Editing a minibinder against a Xylariales phosphoglycerate mutase family protein

The target was a phosphoglycerate mutase family protein from Xylariales, or possibly one domain of it.

Target sequence: MAANKKFTYQAVPTFFLHDNEVTGPEFRATTRPSLGLIDRPYETDAQFDPEGKRTQWERFVYFLEHQNQLGQGKVFYKLAFVIRHGEGYHNVKEAEVGRHAWEDYWATVDGDGHSTWSDAHLTEKGKAQAQTLNAFWRDSTVSIKIPLPQKFYTSPLARCLETTKITYSDLNAPADRPFKPMIKERLRERFGVHTCDRRSPRSWIASNYPDYEIEPSLTEADELWKADVRETESEVADRVAKFLDDVFTSDDSYIISLTAHSGLIRALYNVTNHRDVWVSAGALVPVLIKAEVVE

Starting binder sequence: MRRFDFSNTPSAEDVLDAYFSYGDVLDVAENGDASDEAIQRRVDELREAFVKIGYPEVEGMSRKELLQFAWEYLQAYRESQR

Co-folded model of the target and the binder:
Amino acid sequence: MAANKKFTYQAVPTFFLHDNEVTGPEFRATTRPSLGLIDRPYETDAQFDPEGKRTQWERFVYFLEHQNQLGQGKVFYKLAFVIRHGEGYHNVKEAEVGRHAWEDYWATVDGDGHSTWSDAHLTEKGKAQAQTLNAFWRDSTVSIKIPLPQKFYTSPLARCLETTKITYSDLNAPADRPFKPMIKERLRERFGVHTCDRRSPRSWIASNYPDYEIEPSLTEADELWKADVRETESEVADRVAKFLDDVFTSDDSYIISLTAHSGLIRALYNVTNHRDVWVSAGALVPVLIKAEVVE
Amino acid sequence: MRRFDFSNTPSAEDVLDAYFSYGDVLDVAENGDASDEAIQRRVDELREAFVKIGYPEVEGMSRKELLQFAWEYLQAYRESQR
């Protein structure tokens, strides 16, 4: 394996409504029709679609492929279908007790006798949110030709694993691009203190998600989570940059899925210099990422 | 354009966490699972967080004004980190 290359990253605006849409303090991105892909021409349309018979998504994919060819191994583009996991039991508890009580106490314990939120699982509503995404994919891959992801990345936290499984269940994936998600520790929510962000053992993950790939470095016990140290936003951004370094170095897929968490997604926007977009639980919101090789 | 002080990064991050916690309550409220009281509690928590880090002017703001102030704070914070 070659060592990871160094890159600079920039989200590429003007393709999705959420890239440019005027947002206010209460704006939240949800799964839009066509995922918010703007109806616009591309420079490749005359070559690809001279008769105007292709969908916006078909024209966008051709454009993306063209941009990667022009990059000649120095500039790379990947479209990331970013998913925030569906509602988990920790979300319900925080809403019930308020932020102060959650931060000061309830986040540090495993549950309250009615529900458990250590490595929080999806609620029934959270599962339904992922089923809505599944229905979206089933319809949109046919009706408007949105491409399925070529590679699937997910956080190892239970709520992301289940969101990924439900979202992509029983879709007609090409035989050469099977559903085999890769679990990446670097996609986790902020480490430490909150039991909902403590990972289950590797053996549990392997047993419950046998079709998923687990990176070799993921340990049996969670050694990244500390009861008395909470990861900073800057530290999350650092590991997101390292995740992107790895993906842009080692994966030639240019359409990928990322299932992660609110704090991780905010860090992704930070690292790629994208405007902040608040992504609702269970929402699918694309971002086009440009990587330029730095020697 | 408002002038913000980001010399205490942990305090800035805490205020932003309060702001995004408000966003989660809105998601719950839209499904009928949270009351107006739960929403107001988050607004009150955000206001208190800003007062604590040196912005007492938020005490006189409406909910809408406070949320706009928080949004402006977020934008300025991100700019300061670039």

All structures and changes in binding described here were predicted by computation, and none was checked by experiment.

1. The mutant carrying Asp14Gln and Tyr19Met, both in binder helix 1, was predicted to bind about as well as the starting design. Position 14 lost its salt bridge and backbone hydrogen bond to target Arg99. Binder Tyr19 had hydrogen-bonded to the backbone of target Pro25, whereas methionine lay against target Arg266. The binder shifted, and its Asp17 and Asp24 paired with target Arg99, perhaps compensating. The starting design remained the reference, the best design so far, on which each new mutant was built.

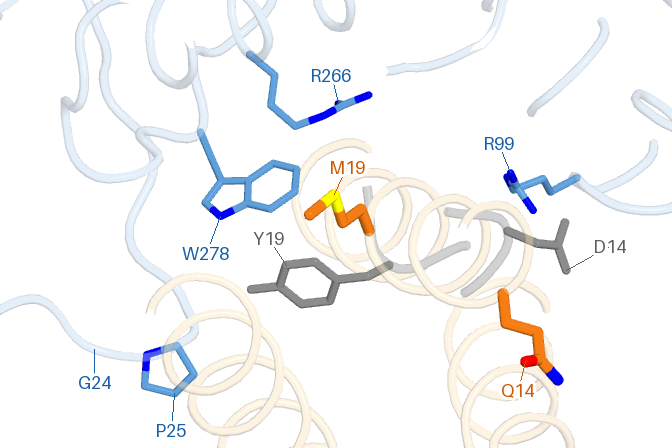
Asp14Gln and Tyr19Met with target Pro25, Arg99 and Arg266, showing old side chains in gray, new ones in orange and target residues in blue. The close-ups each come from a single predicted structure, whose polar contacts are dashed; the discussion ignores those that don't recur across predictions.

2. With Ser21His, in helix 1, predicted affinity was lower. Histidine kept serine's hydrogen bond to target Glu94 but rested against that residue instead of target Arg99. The bulkier ring may have fitted poorly among its existing neighbors, and the mutant was set aside.

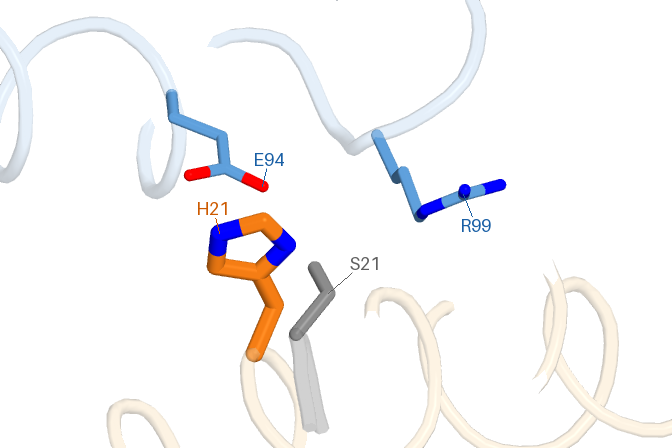
Ser21His with target Glu94 and Arg99.

3. Ser21His together with Asp24Asn, a helical turn away, made the modelled interaction much stronger. Binder Asp24 had formed a salt bridge with target Arg84 but sat near the like charge of target Glu94. Neutral asparagine lay against that glutamate and hydrogen-bonded to the side chain and backbone of target Asn91. Binder His21 now hydrogen-bonded to target Glu94 and Glu103 and nestled against target Arg99 and Trp102. Only Asp24Asn separated this mutant from the previous one, so removing the repulsion plausibly let histidine settle, although asparagine was never tested alone. This became the reference.

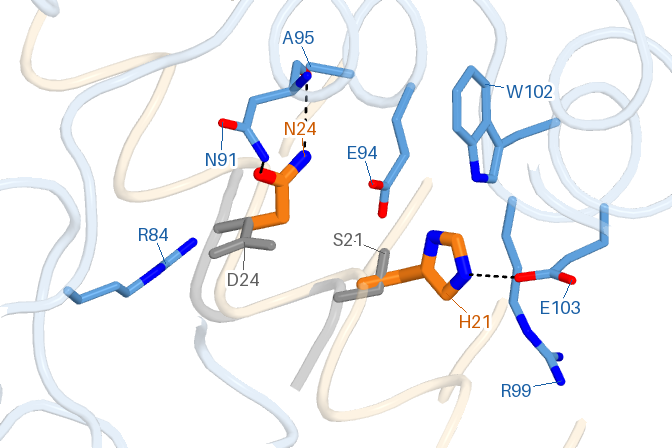
Ser21His and Asp24Asn with target Arg84, Asn91, Glu94, Arg99, Trp102 and Glu103.

4. Phe20Trp in helix 1 and Glu45Lys in helix 2 were together computed to be strongly unfavorable. Binder Phe20 had lain against target Arg266 and Trp278, and binder Glu45 against target Arg99 and His100. The mutant could not be placed reliably on the target. A larger ring might have crowded the site, or lysine might have repelled target Arg99.

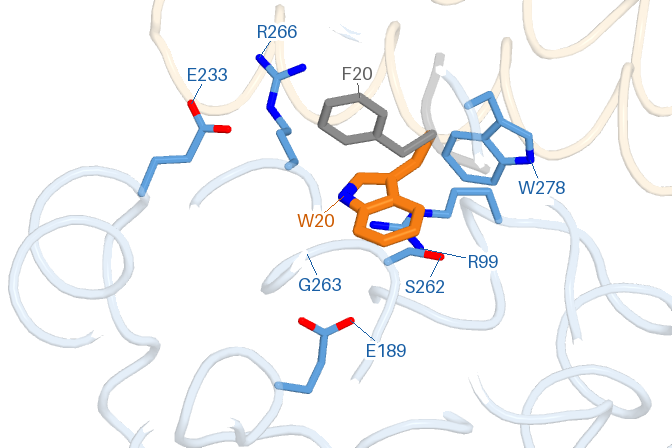
Phe20Trp with target Ser262, Gly263, Arg266 and Trp278.

5. Lys64Asn, in helix 4, left predicted affinity essentially unchanged. Lysine had made no lasting contact, and asparagine only grazed target Pro25 and Glu26, which suggested a tolerant position at the rim. The reference stayed the same.

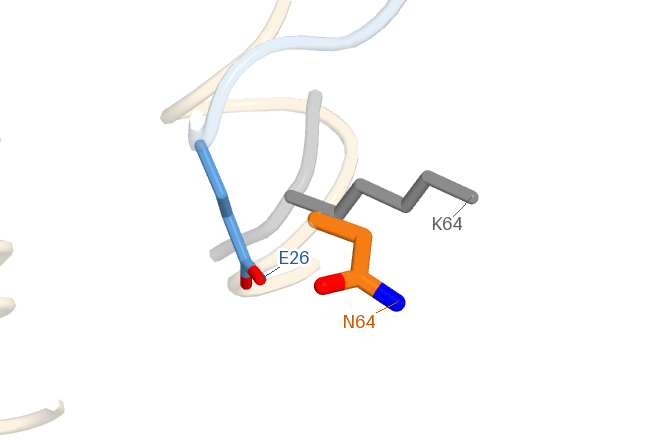
Lys64Asn with target Glu26.

6. The helix 2 mutant Arg41Lys plus Arg42Lys was predicted to bind much worse. Binder Arg41 had hydrogen-bonded to the target backbone at Glu96 and Val97, and binder Arg42 had done so at target Ala95 while leaning on target Gly98. No dependable bound arrangement emerged. Because lysine preserves charge, the reach or hydrogen-bonding geometry of at least one arginine probably mattered.

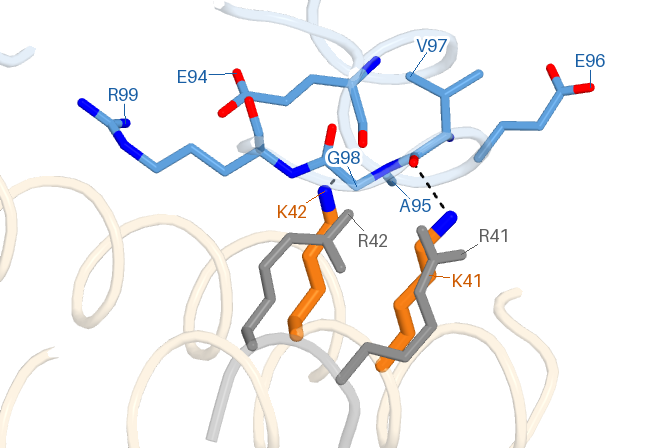
Arg41Lys and Arg42Lys with the target stretch from Glu94 to Arg99.

7. Combining Asp27Tyr in helix 1 with Arg41Ile made the modelled interaction far weaker. Binder Asp27 had formed salt bridges with target Arg28 and Arg84 and hydrogen bonds with target Trp278 and the backbone of target Ala281. Tyrosine merely brushed target Glu87, isoleucine held no contact, and the binder shifted. Losing an acid between two arginines looked costly, but so might losing the backbone bonds made by binder Arg41.

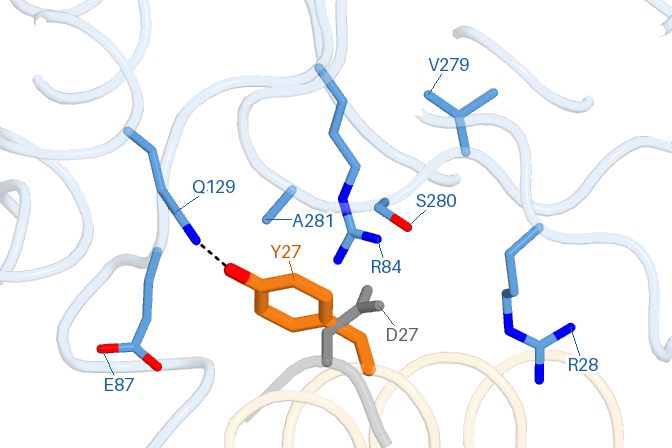
Asp27Tyr with target Arg28, Arg84, Glu87 and Ala281.

8. Predicted affinity was much lower for Asp17Tyr, in helix 1, paired with Arg41Lys. Binder Asp17 had formed a salt bridge with target Arg99, despite lying near acidic target Glu103. Tyrosine rested on that glutamate and gave up the bridge, while lysine kept the backbone bond to target Val97 but not to target Glu96. Either loss could have contributed.

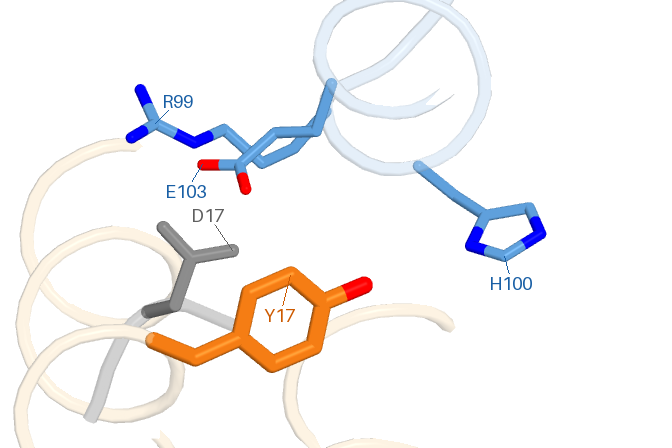
Asp17Tyr with target Arg99, His100 and Glu103.

9. Asp14Ser with Val28Tyr, toward opposite ends of helix 1, was computed to be very unfavorable. In the reference, binder Asp14 held target Arg99, and binder Val28 fitted against target Asn91, Val92 and Ala95. The mutant's placement was too uncertain to interpret. Since the first mutant had tolerated losing the aspartate, crowding by tyrosine seemed the likelier cause, though this was not isolated.

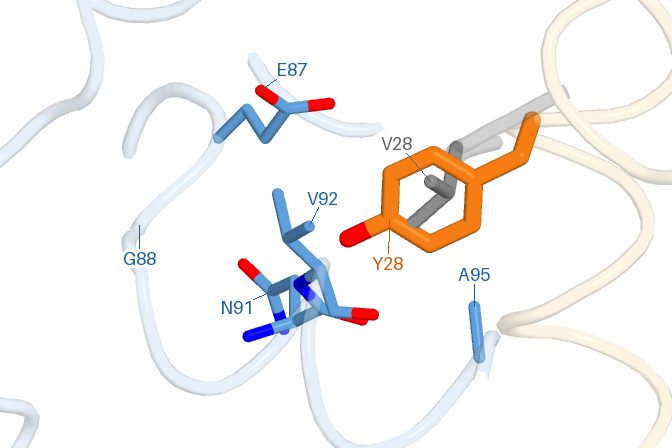
Val28Tyr with target Asn91, Val92 and Ala95.

10. A mutant with Ala34Val in a loop and Leu74Asp in helix 4 was predicted to bind far worse. Valine lost alanine's faint contact with target Ala95. Leucine had only skimmed target Asp276, and its replacement brought a like charge near that residue while forming a salt bridge with target Arg266. Repulsion, or contacts lost along binder helix 1, may have outweighed the new bridge.

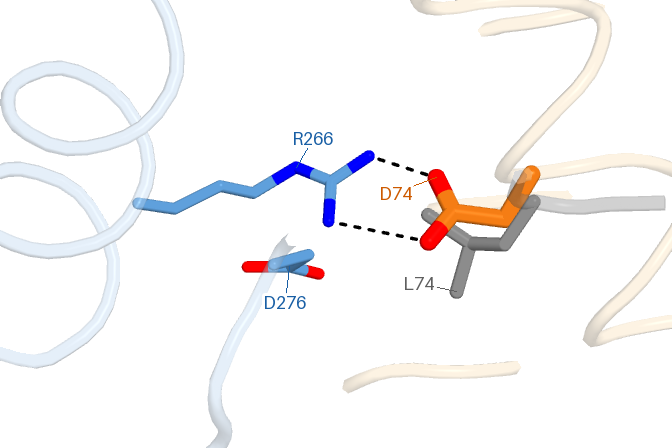
Leu74Asp with target Arg266 and Asp276.

11. The modelled interaction got weaker with Val28Leu and Arg42Gln. Leucine stayed against target Asn91 and Val92 but traded target Ala95 for Glu87. Glutamine lost arginine's bond to the backbone of target Ala95 and made only glancing contact nearby. Binder Asn24 also exchanged its hydrogen bonds to target Asn91 for bonding to target Arg84. The two edits' contributions could not be separated.

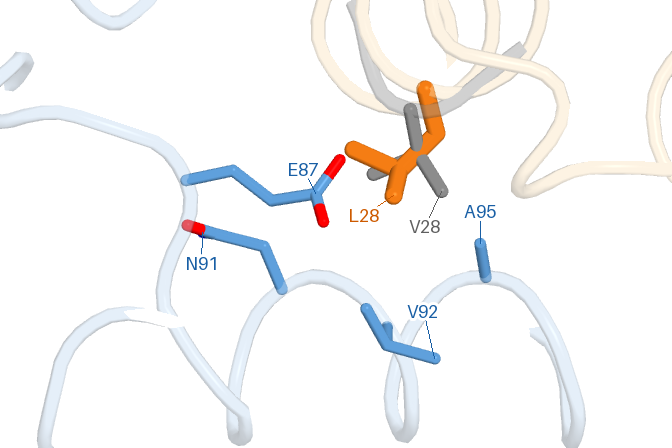
Val28Leu with target Glu87, Asn91, Val92 and Ala95.

12. Asp17Glu and the loop edit Asp33Leu together gave a much lower predicted affinity. Binder Asp17 had paired with target Arg99, and binder Asp33 with target Lys125, each despite a nearby target glutamate. No trustworthy complex was obtained, so it remained unclear whether lengthening one acid or removing the other mattered more.

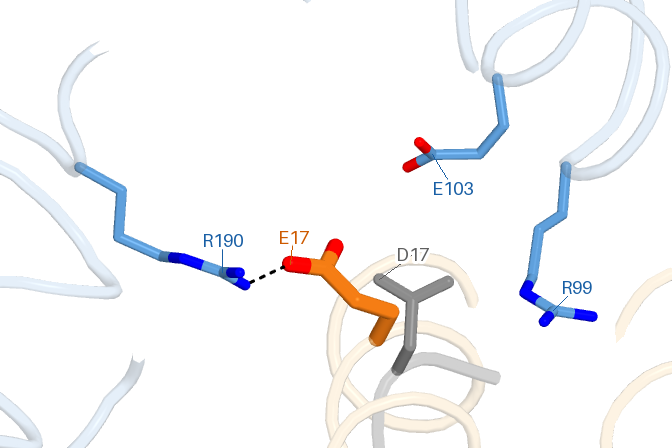
Asp17Glu with target Arg99, Glu103 and Arg190.

13. Asp27Pro alone was computed to be highly unfavorable, and the binder found no convincing position on the target. Proline cannot replace the salt bridges to target Arg28 and Arg84, and it also tends to disrupt helices. Both this and the tyrosine mutant were consistent with a need for the acid, though backbone distortion could also have acted here.

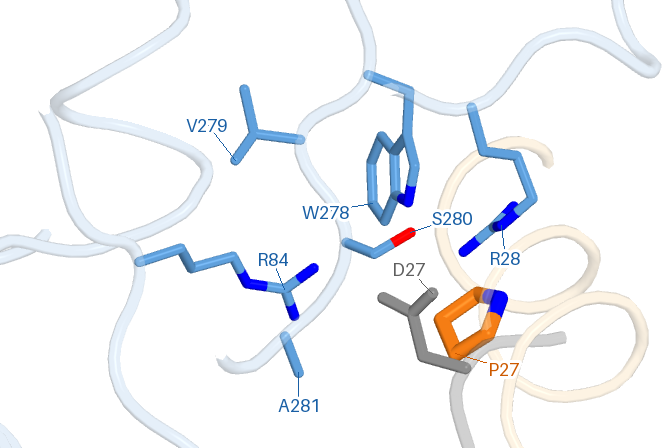
Asp27Pro laid onto the earlier design's pose, with target Arg28, Arg84 and Trp278.

14. The Leu26Val mutant, edited in helix 1, was predicted to bind better. Leucine and the shorter valine both rested against target Arg28, so the contacts did not explain the gain. Valine was carried forward in the new reference, alongside binder His21 and Asn24.

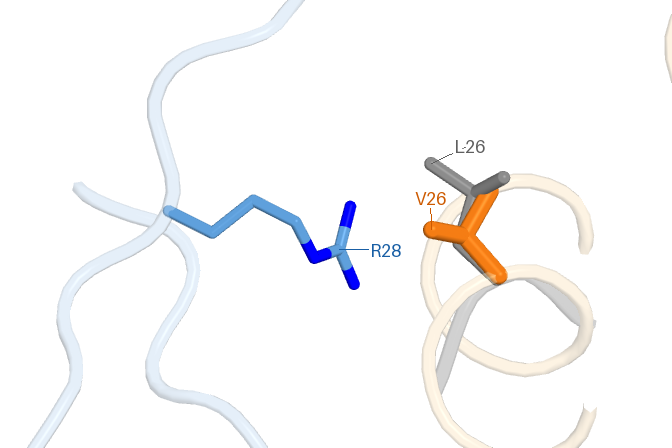
Leu26Val with target Arg28.

15. With Tyr19Trp and Lys64Glu, predicted affinity was higher. Tyrosine had only grazed target Pro25 in the reference, whereas tryptophan packed against it, as broad aromatic rings often do with proline. Binder Leu16 gained contact with target Glu233 and Arg266, and binder Phe20 with target Gly263, although binder Asp27 let go of target Ser280. Position 64 made no lasting contact before or after, making tryptophan the likelier contributor without proving it. Both edits entered the reference.

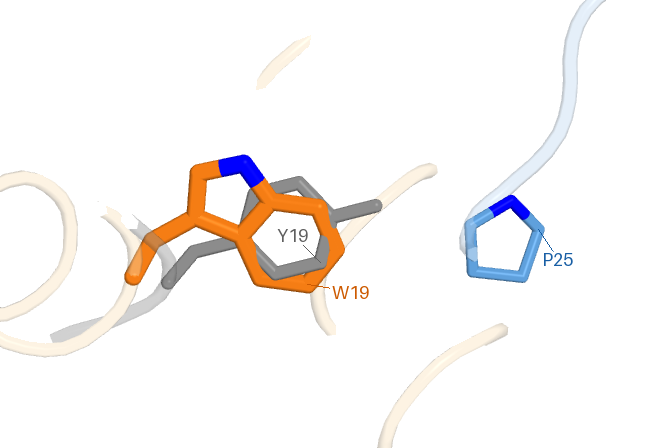
Tyr19Trp with target Pro25.

16. Arg42Leu weakened the modelled interaction. Leucine kept neither the hydrogen bond to the backbone of target Ala95 nor the contact with target Gly98, and binder His21 lost its hold on target Trp102 and Glu103. This single edit suggested that arginine's long, hydrogen-bonding side chain was useful here, in keeping with the lysine and glutamine mutants. Arginine was retained.

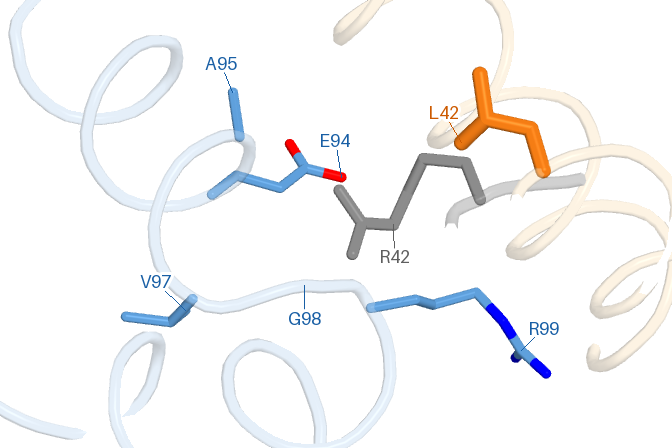
Arg42Leu with target Ala95, Gly98 and Arg99.

17. Asp14Glu was computed to be roughly neutral. Glutamate preserved both the salt bridge and the backbone hydrogen bond to target Arg99, whose flexible side chain presumably accommodated the extra length. The edit was not carried forward.

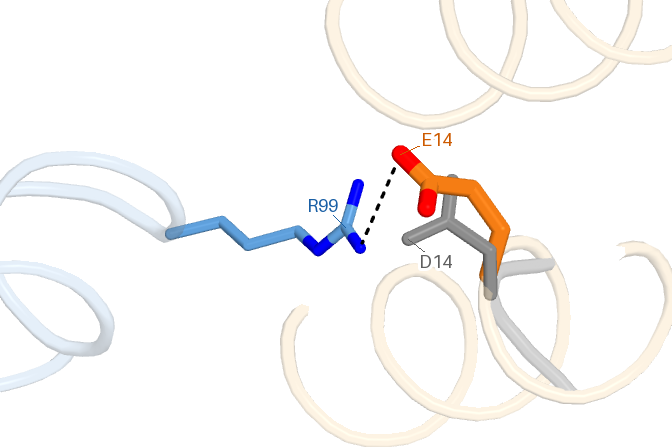
Asp14Glu with target Arg99.

The best design overall was mutant 15, which carried Tyr19Trp, Ser21His, Asp24Asn, Leu26Val and Lys64Glu. It was predicted to bind far better than the starting design, and its interface was modelled with confidence.

Final binder sequence: MRRFDFSNTPSAEDVLDAWFHYGNVVDVAENGDASDEAIQRRVDELREAFVKIGYPEVEGMSREELLQFAWEYLQAYRESQR

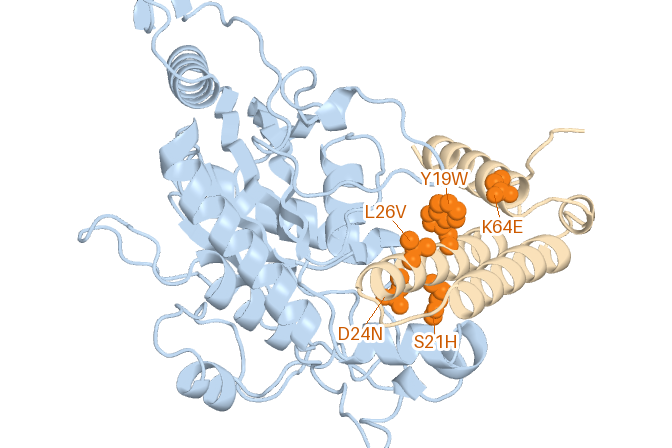
The whole final complex, with the target in pale blue, the binder in pale orange and side chains that differ from the start as orange spheres.

Taken together, the predictions favored an interface carried mainly by binder helix 1. At its center they favored neutral Asn24 paired with His21, hydrogen-bonding to target Asn91, Glu94 and Glu103. Around that pair, the best design kept acids facing the target's basic residues: binder Asp27 at target Arg28 and Arg84, binder Asp17 at target Arg99, and binder Asp33 at target Lys125. Packing came from binder Trp19 on target Pro25, binder Phe20 against target Arg266 and Trp278, and compact valines at binder positions 26 and 28. In binder helix 2, arginine was preferred at position 42, where it reached the target backbone. Binder positions 14 and 64 appeared more forgiving.

The predictions disfavored binder His21 while Asp24 remained, proline at position 27 and leucine at position 42. On the less certain evidence of paired edits, they also argued against larger side chains at binder positions 20 and 28, replacing the aspartates at 17, 27 and 33 or the arginine at 41, and placing a lysine at 45 or an aspartate at 74, where each would face a like charge on the target.